Designing a minibinder against signal peptidase I

The starting design is a small helical protein that lays a long loop along the strands of its target, signal peptidase I from Candidatus Wildermuthbacteria.

Target sequence: MFSYFLVKEQSMEPFCREGDFVVINRMSYLFSRPKVGQLVVLKDPRDPSRHIIKRIVALKDSFVWVEGDNKERSTDSRDFGWVSVKALLGQAKVVKRPSR

Starting binder sequence: MRKKISDEAIEDFLFYFFRYAGEPGYEGDVVGPEEPLSDEEIRDLIRENFDVLKEFVNDAFKDERVYKMFASIPEDSDDPLAPYYRRLGRELQ

Structure prediction before any mutation:
């Protein structure tokens, strides 16, 4: 129903950083459609064993166009095109890891 | 006017959520946590991020279909989060 993950890459910097967590609502799209501006975790279209975190920047029918906030360090829809909404795991929120 | 989930219920849920809900075996830009968080780390995480985490819970439960589903989780569920999910849903009814 809800999950959390550790962030391992830089594609969403400065919004979230490696070492932060994200919390995921896995029911986000049971009753609601994706919206532009939402942060999402999704299956990597190039390697479905991988999960990536991106922002929805455009919608078309049952597809989303996703991009990382760190445009220069993101592999996203500019590289792999439109992504089915079925590949979305859920909407995410960033949880900052406290300093030690 | 809708009822509201108490901060106590949200805090109790969040504590056990971070203890049990890590996603092992994931690869990529996001991964499962490599080591379990200690109880102290969980408390610090919740304290530092409570506004965001409270919004996360409340946003998920703003739909009546969602909180009714959670309120009705069977009492014999083997999900360790089930009691905390039920409380969140039931406080909105």
């Amino acid at each position: 129903m809800f999950s959390y993950f550790l962030v391992k890459e830089q594609s969403m910097e400065p919004f979230c950083r490696e070492g932060d967590f994200v919390v995921i609502n896995r029911m986000s799209y049971l009753f609601s459609r994706p919206k532009v501006g939402q942060l999402v975790v999704l299956k990597d279209p190039r390697d479905p064993s991988r999960h990536i975190i991106k922002r929805i920047v455009a919608l078309k029918d049952s597809f989303v166009w996703v991009e990382g906030d760190n445009k220069e360090r993101s592999t996203d829809s500019r590289d792999f095109g439109w992504v089915s909404v079925k590949a979305l795991l859920g909407q995410a929120k960033v949880v900052k890891r406290p300093s030690r | 006017m809708r009822k509201k989930i108490s901060d106590e219920a949200i805090e109790d849920f969040l504590f056990y959520f971070f203890r049990y809900a890590g996603e092992p075996g994931y690869e990529g830009d996001v991964v499962g946590p490599e080591e379990p968080l200690s109880d102290e780390e969980i408390r610090d995480l919740i304290r530092e991020n409570f506004d965001v985490l409270k919004e996360f819970v409340n946003d998920a439960f703003k739909d009546e279909r969602v909180y009714k589903m959670f309120a009705s989780i069977p009492e014999d569920s083997d999900d360790p989060l089930a009691p905390y999910y039920r409380r969140l849903g039931r406080e909105l009814q």

The binder's helices surround target F2 with aromatic side chains and also cover target V23 and V95. Its loop makes backbone hydrogen bonds with target L6, K8 and H51. Every structure and outcome here is a computed prediction, with no measured affinity behind it. Each variant is built on the best design so far and compared with it.

Q: Binder D29 bonds to the backbone of target K8 and H51 and forms a salt bridge with R50, while binder Y85 rests on target M1 and F2. What follows from D to I at position 29 and Y to I at position 85?

A: The variant is inferior by the score. I85 keeps both partners, but I29 only grazes target Y4, and binder V30 loses target V7, V41 and H51. A hydrophobic side chain probably suits this polar site poorly, though the mutations are not separated.

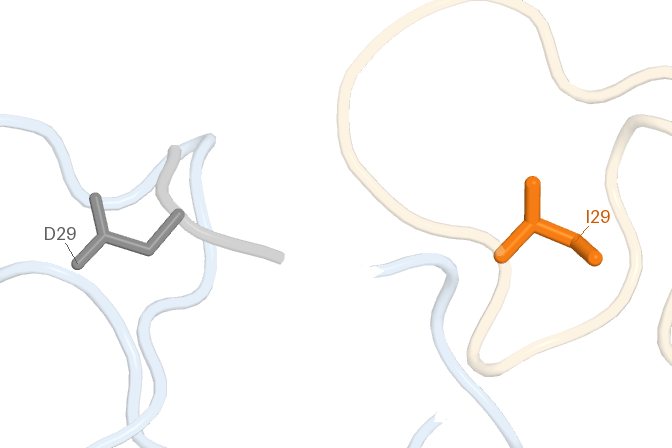
D to I at position 29, with the old binder laid onto the new pose, the old side chain gray and the new orange; target residues, blue in close-ups, are too distant to draw. In every panel, a dashed line is a polar contact in that particular model; the text goes by what most predictions agree on, which may be fewer bonds.

Q: Binder E27 pairs its backbone with target H51, and binder Y85 touches target M1 and F2. How about E to D at position 27 with Y to Q at position 85?

A: The score is essentially unchanged, so the start stays. D27 keeps the backbone bond, while Q85 hardly reaches target F2, suggesting that the ring at 85 is dispensable.

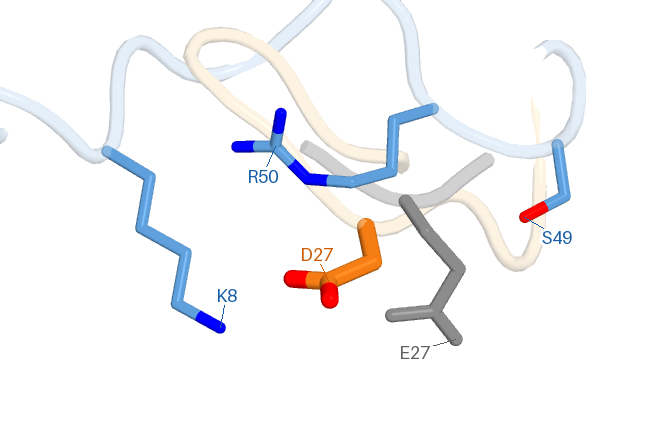
E to D at position 27, with target K8, S49 and R50.

Q: Binder F13 lies against target F2. What does F to Q at position 13 do?

A: By the score, it is inferior. Q13 finds no lasting contact, probably because a polar amide replaces ring-against-ring packing poorly.

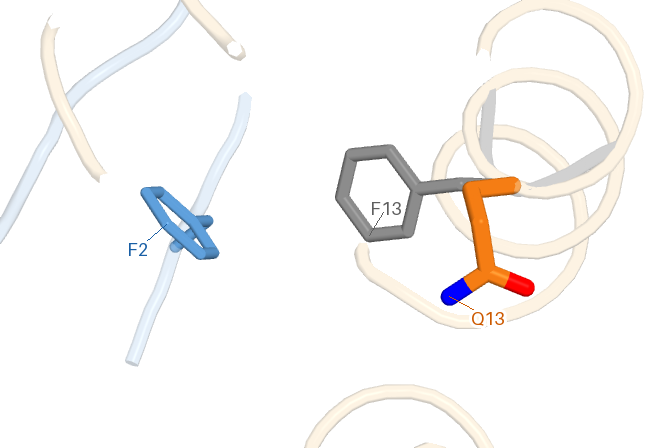
F to Q at position 13, with target F2.

Q: Binder D29 sits by target E9, R50 and I52, and binder L45 touches target F21, V95 and P98. What comes of D to E at position 29 with L to I at position 45?

A: This variant is superior by the score, and both mutations are carried forward. E29 trades the salt bridge to target R50 for one to K54, and adds hydrogen bonds to S11 and the backbones of E9 and I53. I45 keeps target F21 and P98 but loses V95. The longer reach of glutamate is a plausible cause, although neither mutation is tested alone.

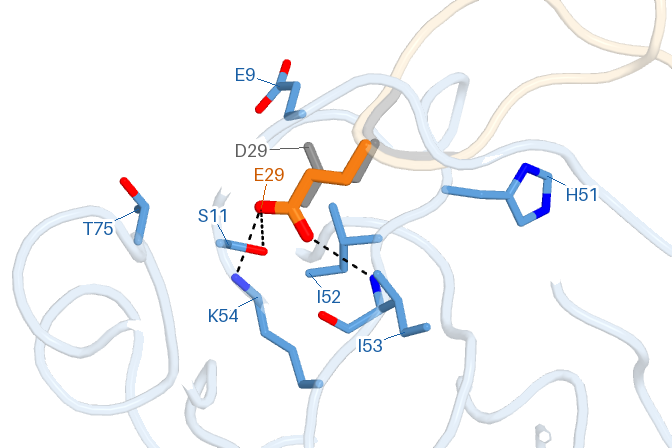
D to E at position 29, with target E9, S11, H51, I52, I53, K54 and T75.

Q: Binder E27 now leans on target R50 as well as bonding to H51, and binder D59 forms a salt bridge with target K93. What about E to G at position 27 and D to E at position 59?

A: The variant is level by the score and is not kept. E59 preserves the bridge, so either acid seems to serve. G27 barely brushes its former partners, at no apparent cost.

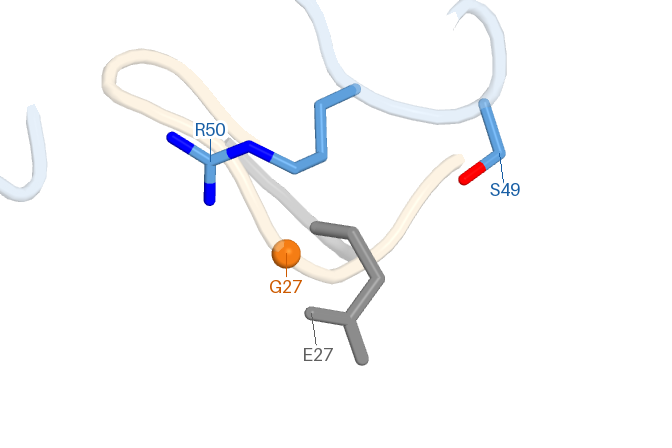
E to G at position 27, with target S49 and R50.

Q: Binder G22 grazes target Y4, and binder E27 contacts target R50 and H51. Suppose we make G to A at position 22 and E to G at position 27?

A: Nothing much changes in the score, and neither is adopted. A22 settles against target Y4 and G27 bonds to R50 through its backbone, but these contacts bring no net gain.

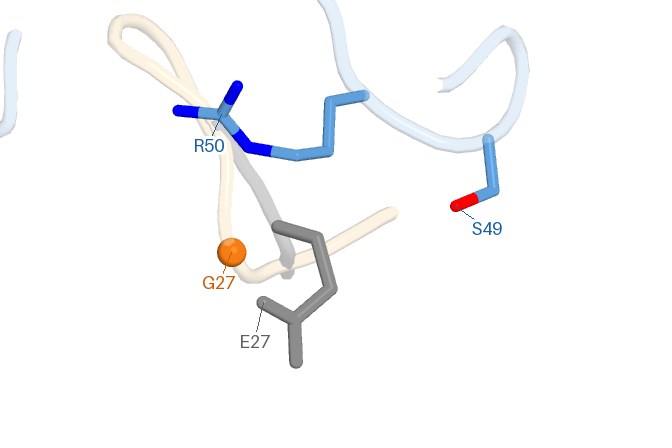
E to G at position 27, with target S49 and R50.

Q: Binder A21 pairs its backbone with target Y4, and binder E27 with target H51. What happens with A to G at position 21 and E to G at position 27?

A: This comes out about even, leaving the best design so far in place. G21 retains its bond, which needs no side chain, while G27 makes only glancing contact.

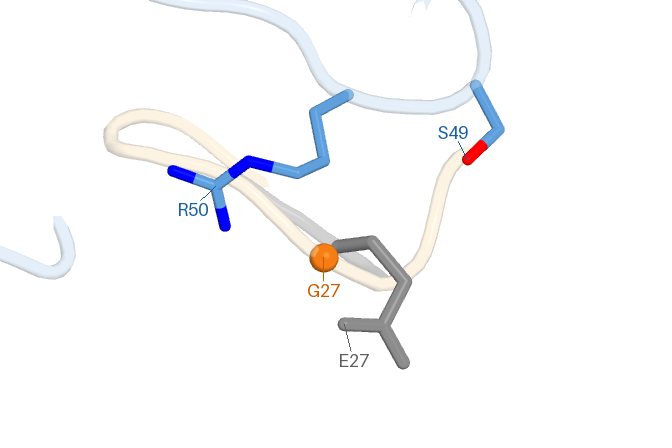
E to G at position 27, with target S49 and R50.

Q: Binder V31 shares a backbone bond with target L6 and touches K8. What is the effect of V to Q at position 31?

A: The score holds steady, and valine stays. Q31 keeps both contacts, so the backbone likely matters more here than the side chain.

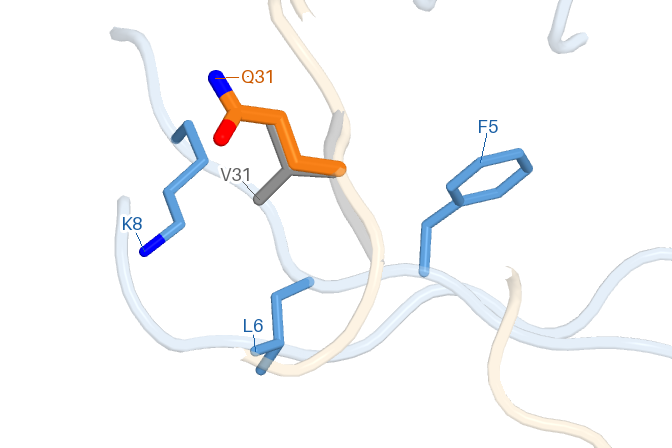
V to Q at position 31, with target F5, L6 and K8.

Q: Binder E29 links to target S11, K54 and the nearby backbone, while binder Y85 touches target M1 and hydrogen-bonds to the backbone of F2. What of E to W at position 29 and Y to W at position 85?

A: The result is inferior by the score. W85 still touches both partners, without the hydrogen bond. W29 loses the whole polar network and merely skims target F5. Since position 85 tolerated glutamine earlier, the bulky, uncharged ring at 29 is the likelier cause.

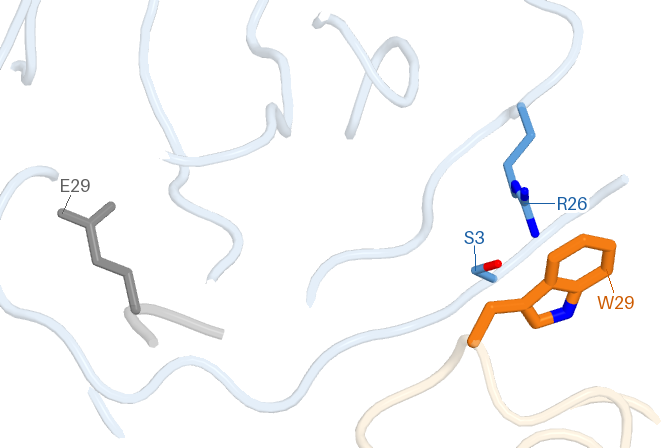
E to W at position 29, with the old binder laid onto the new pose and target S3 and R26 drawn.

Q: Binder V30 nestles among target F5, V41, H51 and I53. How does V to A at position 30 fare?

A: It roughly ties on the score and is set aside. A30 loses target V41 but keeps the rest, including a backbone bond to H51, which apparently suffices.

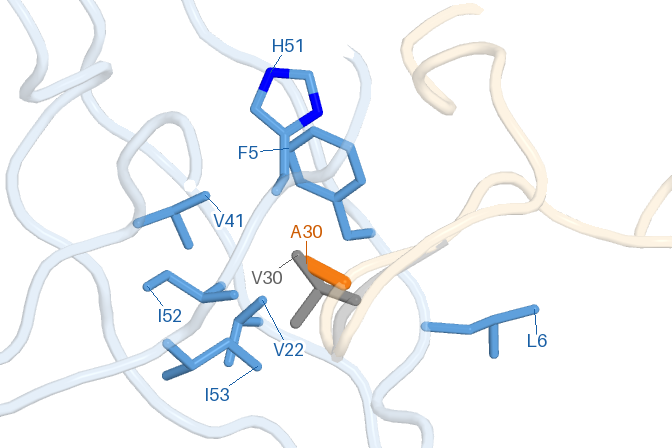
V to A at position 30, with target F5, L6, V22, V41, H51, I52 and I53.

Q: Binder E29 hydrogen-bonds to target S11 and pairs with the charge of K54. What does E to S at position 29 give?

A: The score marks it as inferior. S29 barely reaches target Y4, and the loop shifts, with binder G28 and V30 bonding to that tyrosine's backbone in place of binder F18 and A21. This single mutation suggests that polarity alone is insufficient, and that an acid holds the loop in position.

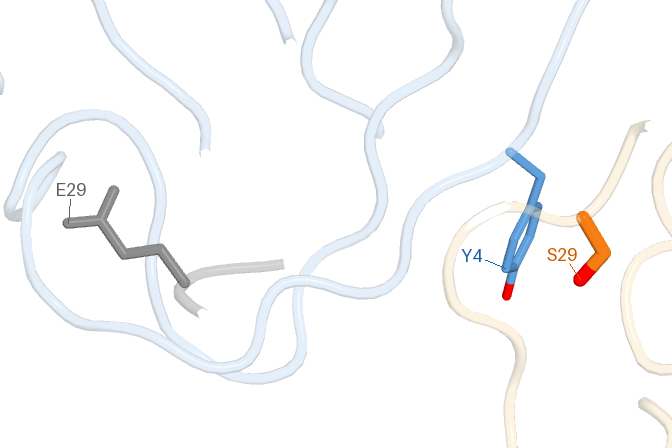
E to S at position 29, with the old binder laid onto the new pose and target Y4 drawn.

Q: Binder A21 bonds to the backbone of target Y4, and binder P33 rests on target Y4 and L6. What about A to D at position 21 with P to K at position 33?

A: Together they are inferior by the score. D21 loses the backbone bond, and K33 keeps only target Y4. A charge crowded against the strand or the loss of proline's stiffness could each be responsible.

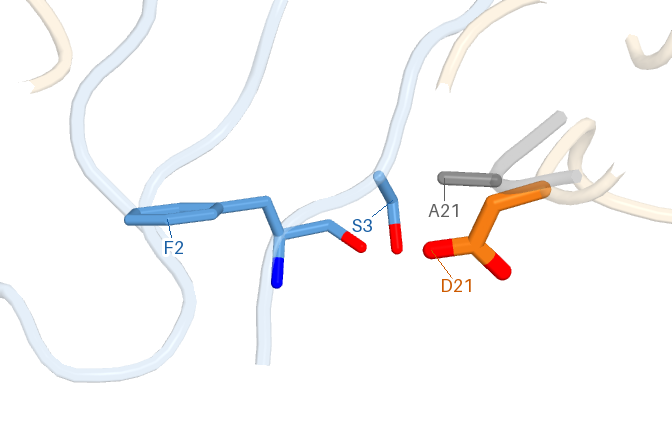
A to D at position 21, with target F2 and S3.

Q: Binder G22 lightly touches target Y4, and binder E34 now has no stable partner. What follows from G to A at position 22 and E to D at position 34?

A: The score hardly moves, so neither is retained. A22 again meets target Y4 without evident benefit, and D34 remains unengaged.

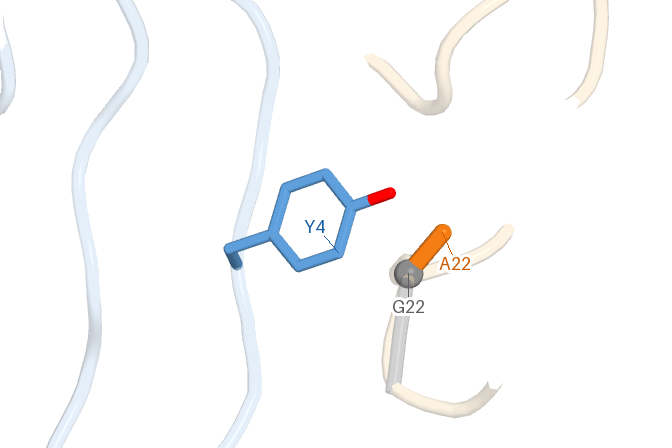
G to A at position 22, with target Y4.

Q: Binder Y26 only brushes target K8. What does Y to F at position 26 do?

A: The two designs are comparable by the score, and tyrosine stays. F26 has no steady contact, so the hydroxyl probably contributed little.

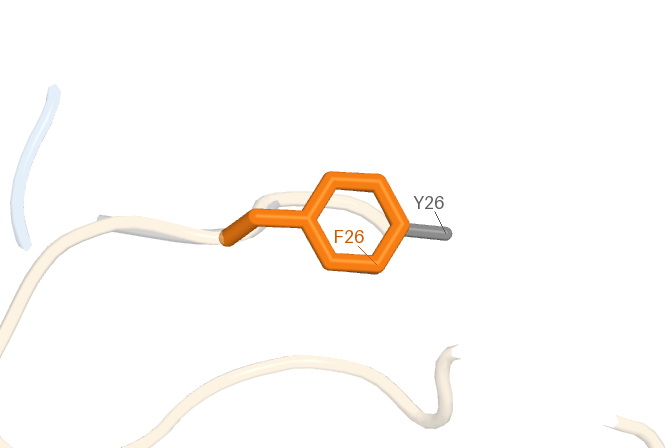
Y to F at position 26, with no target residue near enough to draw.

Q: Binder E55 lies along target K93 and forms a salt bridge with it. How about E to Y at position 55?

A: It makes no real difference to the score and is not kept. Y55 gives up the bridge but still lies against the lysine, which may compensate.

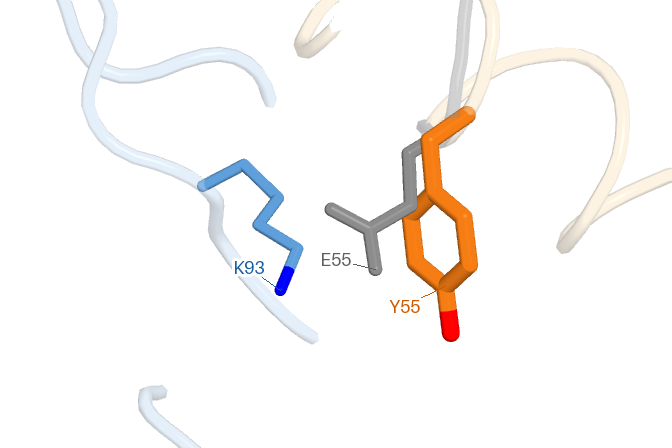
E to Y at position 55, with target K93.

Q: Binder E27 contacts target R50 and H51, while binder F70 touches target M1, F2 and M27. What comes of E to I at position 27 and F to W at position 70?

A: By the score, the pair is inferior. I27 keeps its contacts and adds target S49, whereas W70 retains only target M1. Position 27 has been tolerant, so an oversized ring at 70 is the likelier, though unproven, cause.

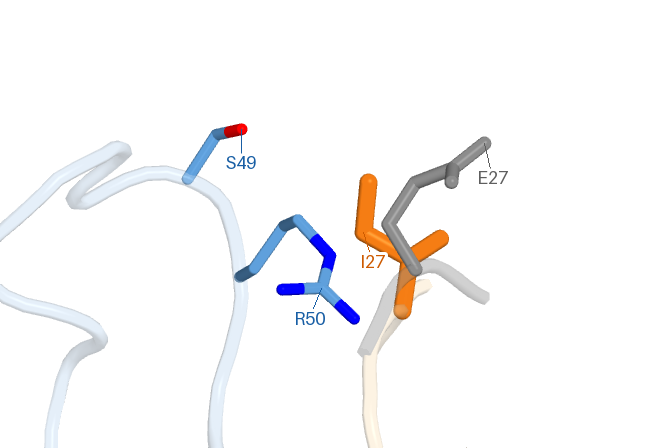
E to I at position 27, with target S49 and R50.

Q: Binder G25 has no lasting contact with the target. What is the effect of G to A at position 25?

A: The variant is superior by the score and becomes the best design so far. A25 rests on target F5. Its methyl group probably adds hydrophobic packing and may also steady the loop.

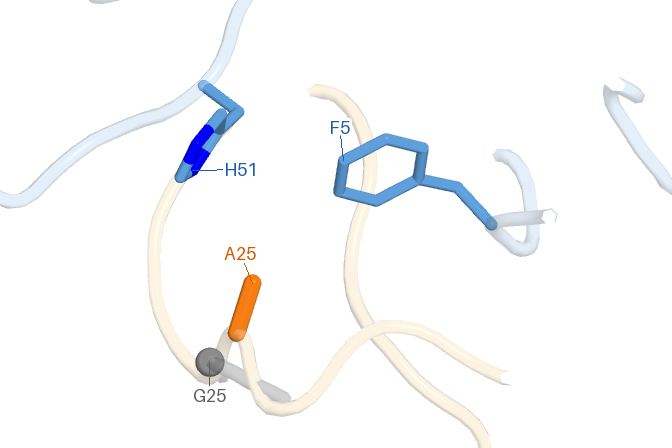
G to A at position 25, with target F5 and H51.

Q: Binder F17 spans target F2, S3, Y4 and V23, and binder G28 skims target K8, E9, R50 and H51. What happens with F to I at position 17 and G to P at position 28?

A: This variant is far inferior by the score. I17 reaches only target F2, and P28 presses on target R50. Binder A25 loses target F5, and binder E27 loses its bond to target H51. Removing the broad ring and constraining the loop could both contribute.

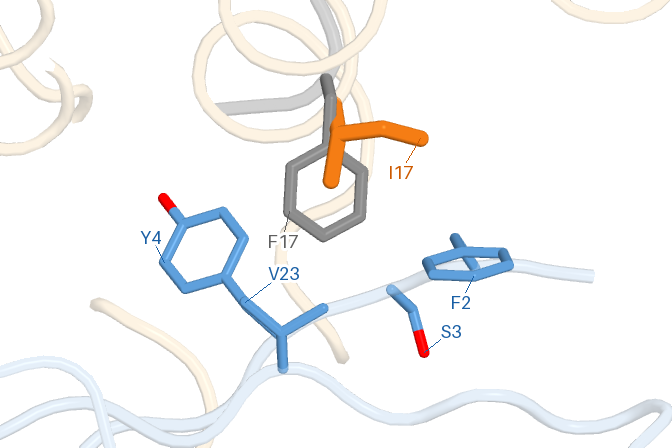
F to I at position 17, with target F2, S3, Y4 and V23.

The overall best design carries G to A at position 25, D to E at position 29 and L to I at position 45. It is superior to the start by the score, and its interface is predicted with confidence.

Final binder sequence: MRKKISDEAIEDFLFYFFRYAGEPAYEGEVVGPEEPLSDEEIRDIIRENFDVLKEFVNDAFKDERVYKMFASIPEDSDDPLAPYYRRLGRELQ

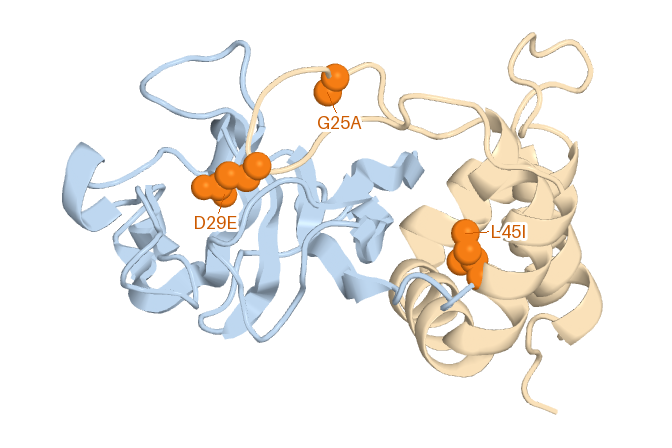
The final complex, with the target pale blue, the binder pale orange and the side chains that differ from the start as orange spheres.

The predictions favor an acid at binder position 29, with glutamate reaching target S11 and K54, and a small hydrophobic side chain at 25 against target F5. They favor phenylalanine at 13 beside target F2, and probably at 17 and 70, although those were only changed in pairs. Backbone bonds from binder positions 21, 30 and 31 tie the loop to the target's strands, while hydrophobic I45 and F56 cover target F21 and V23.

Binder positions 22, 26, 27, 30, 31, 34, 55 and 59 tolerate at least some change. The predictions argue against uncharged residues at 29 and glutamine at 13. Less certainly, they also argue against aspartate at 21, lysine at 33, tryptophan at 70, isoleucine at 17 and proline at 28.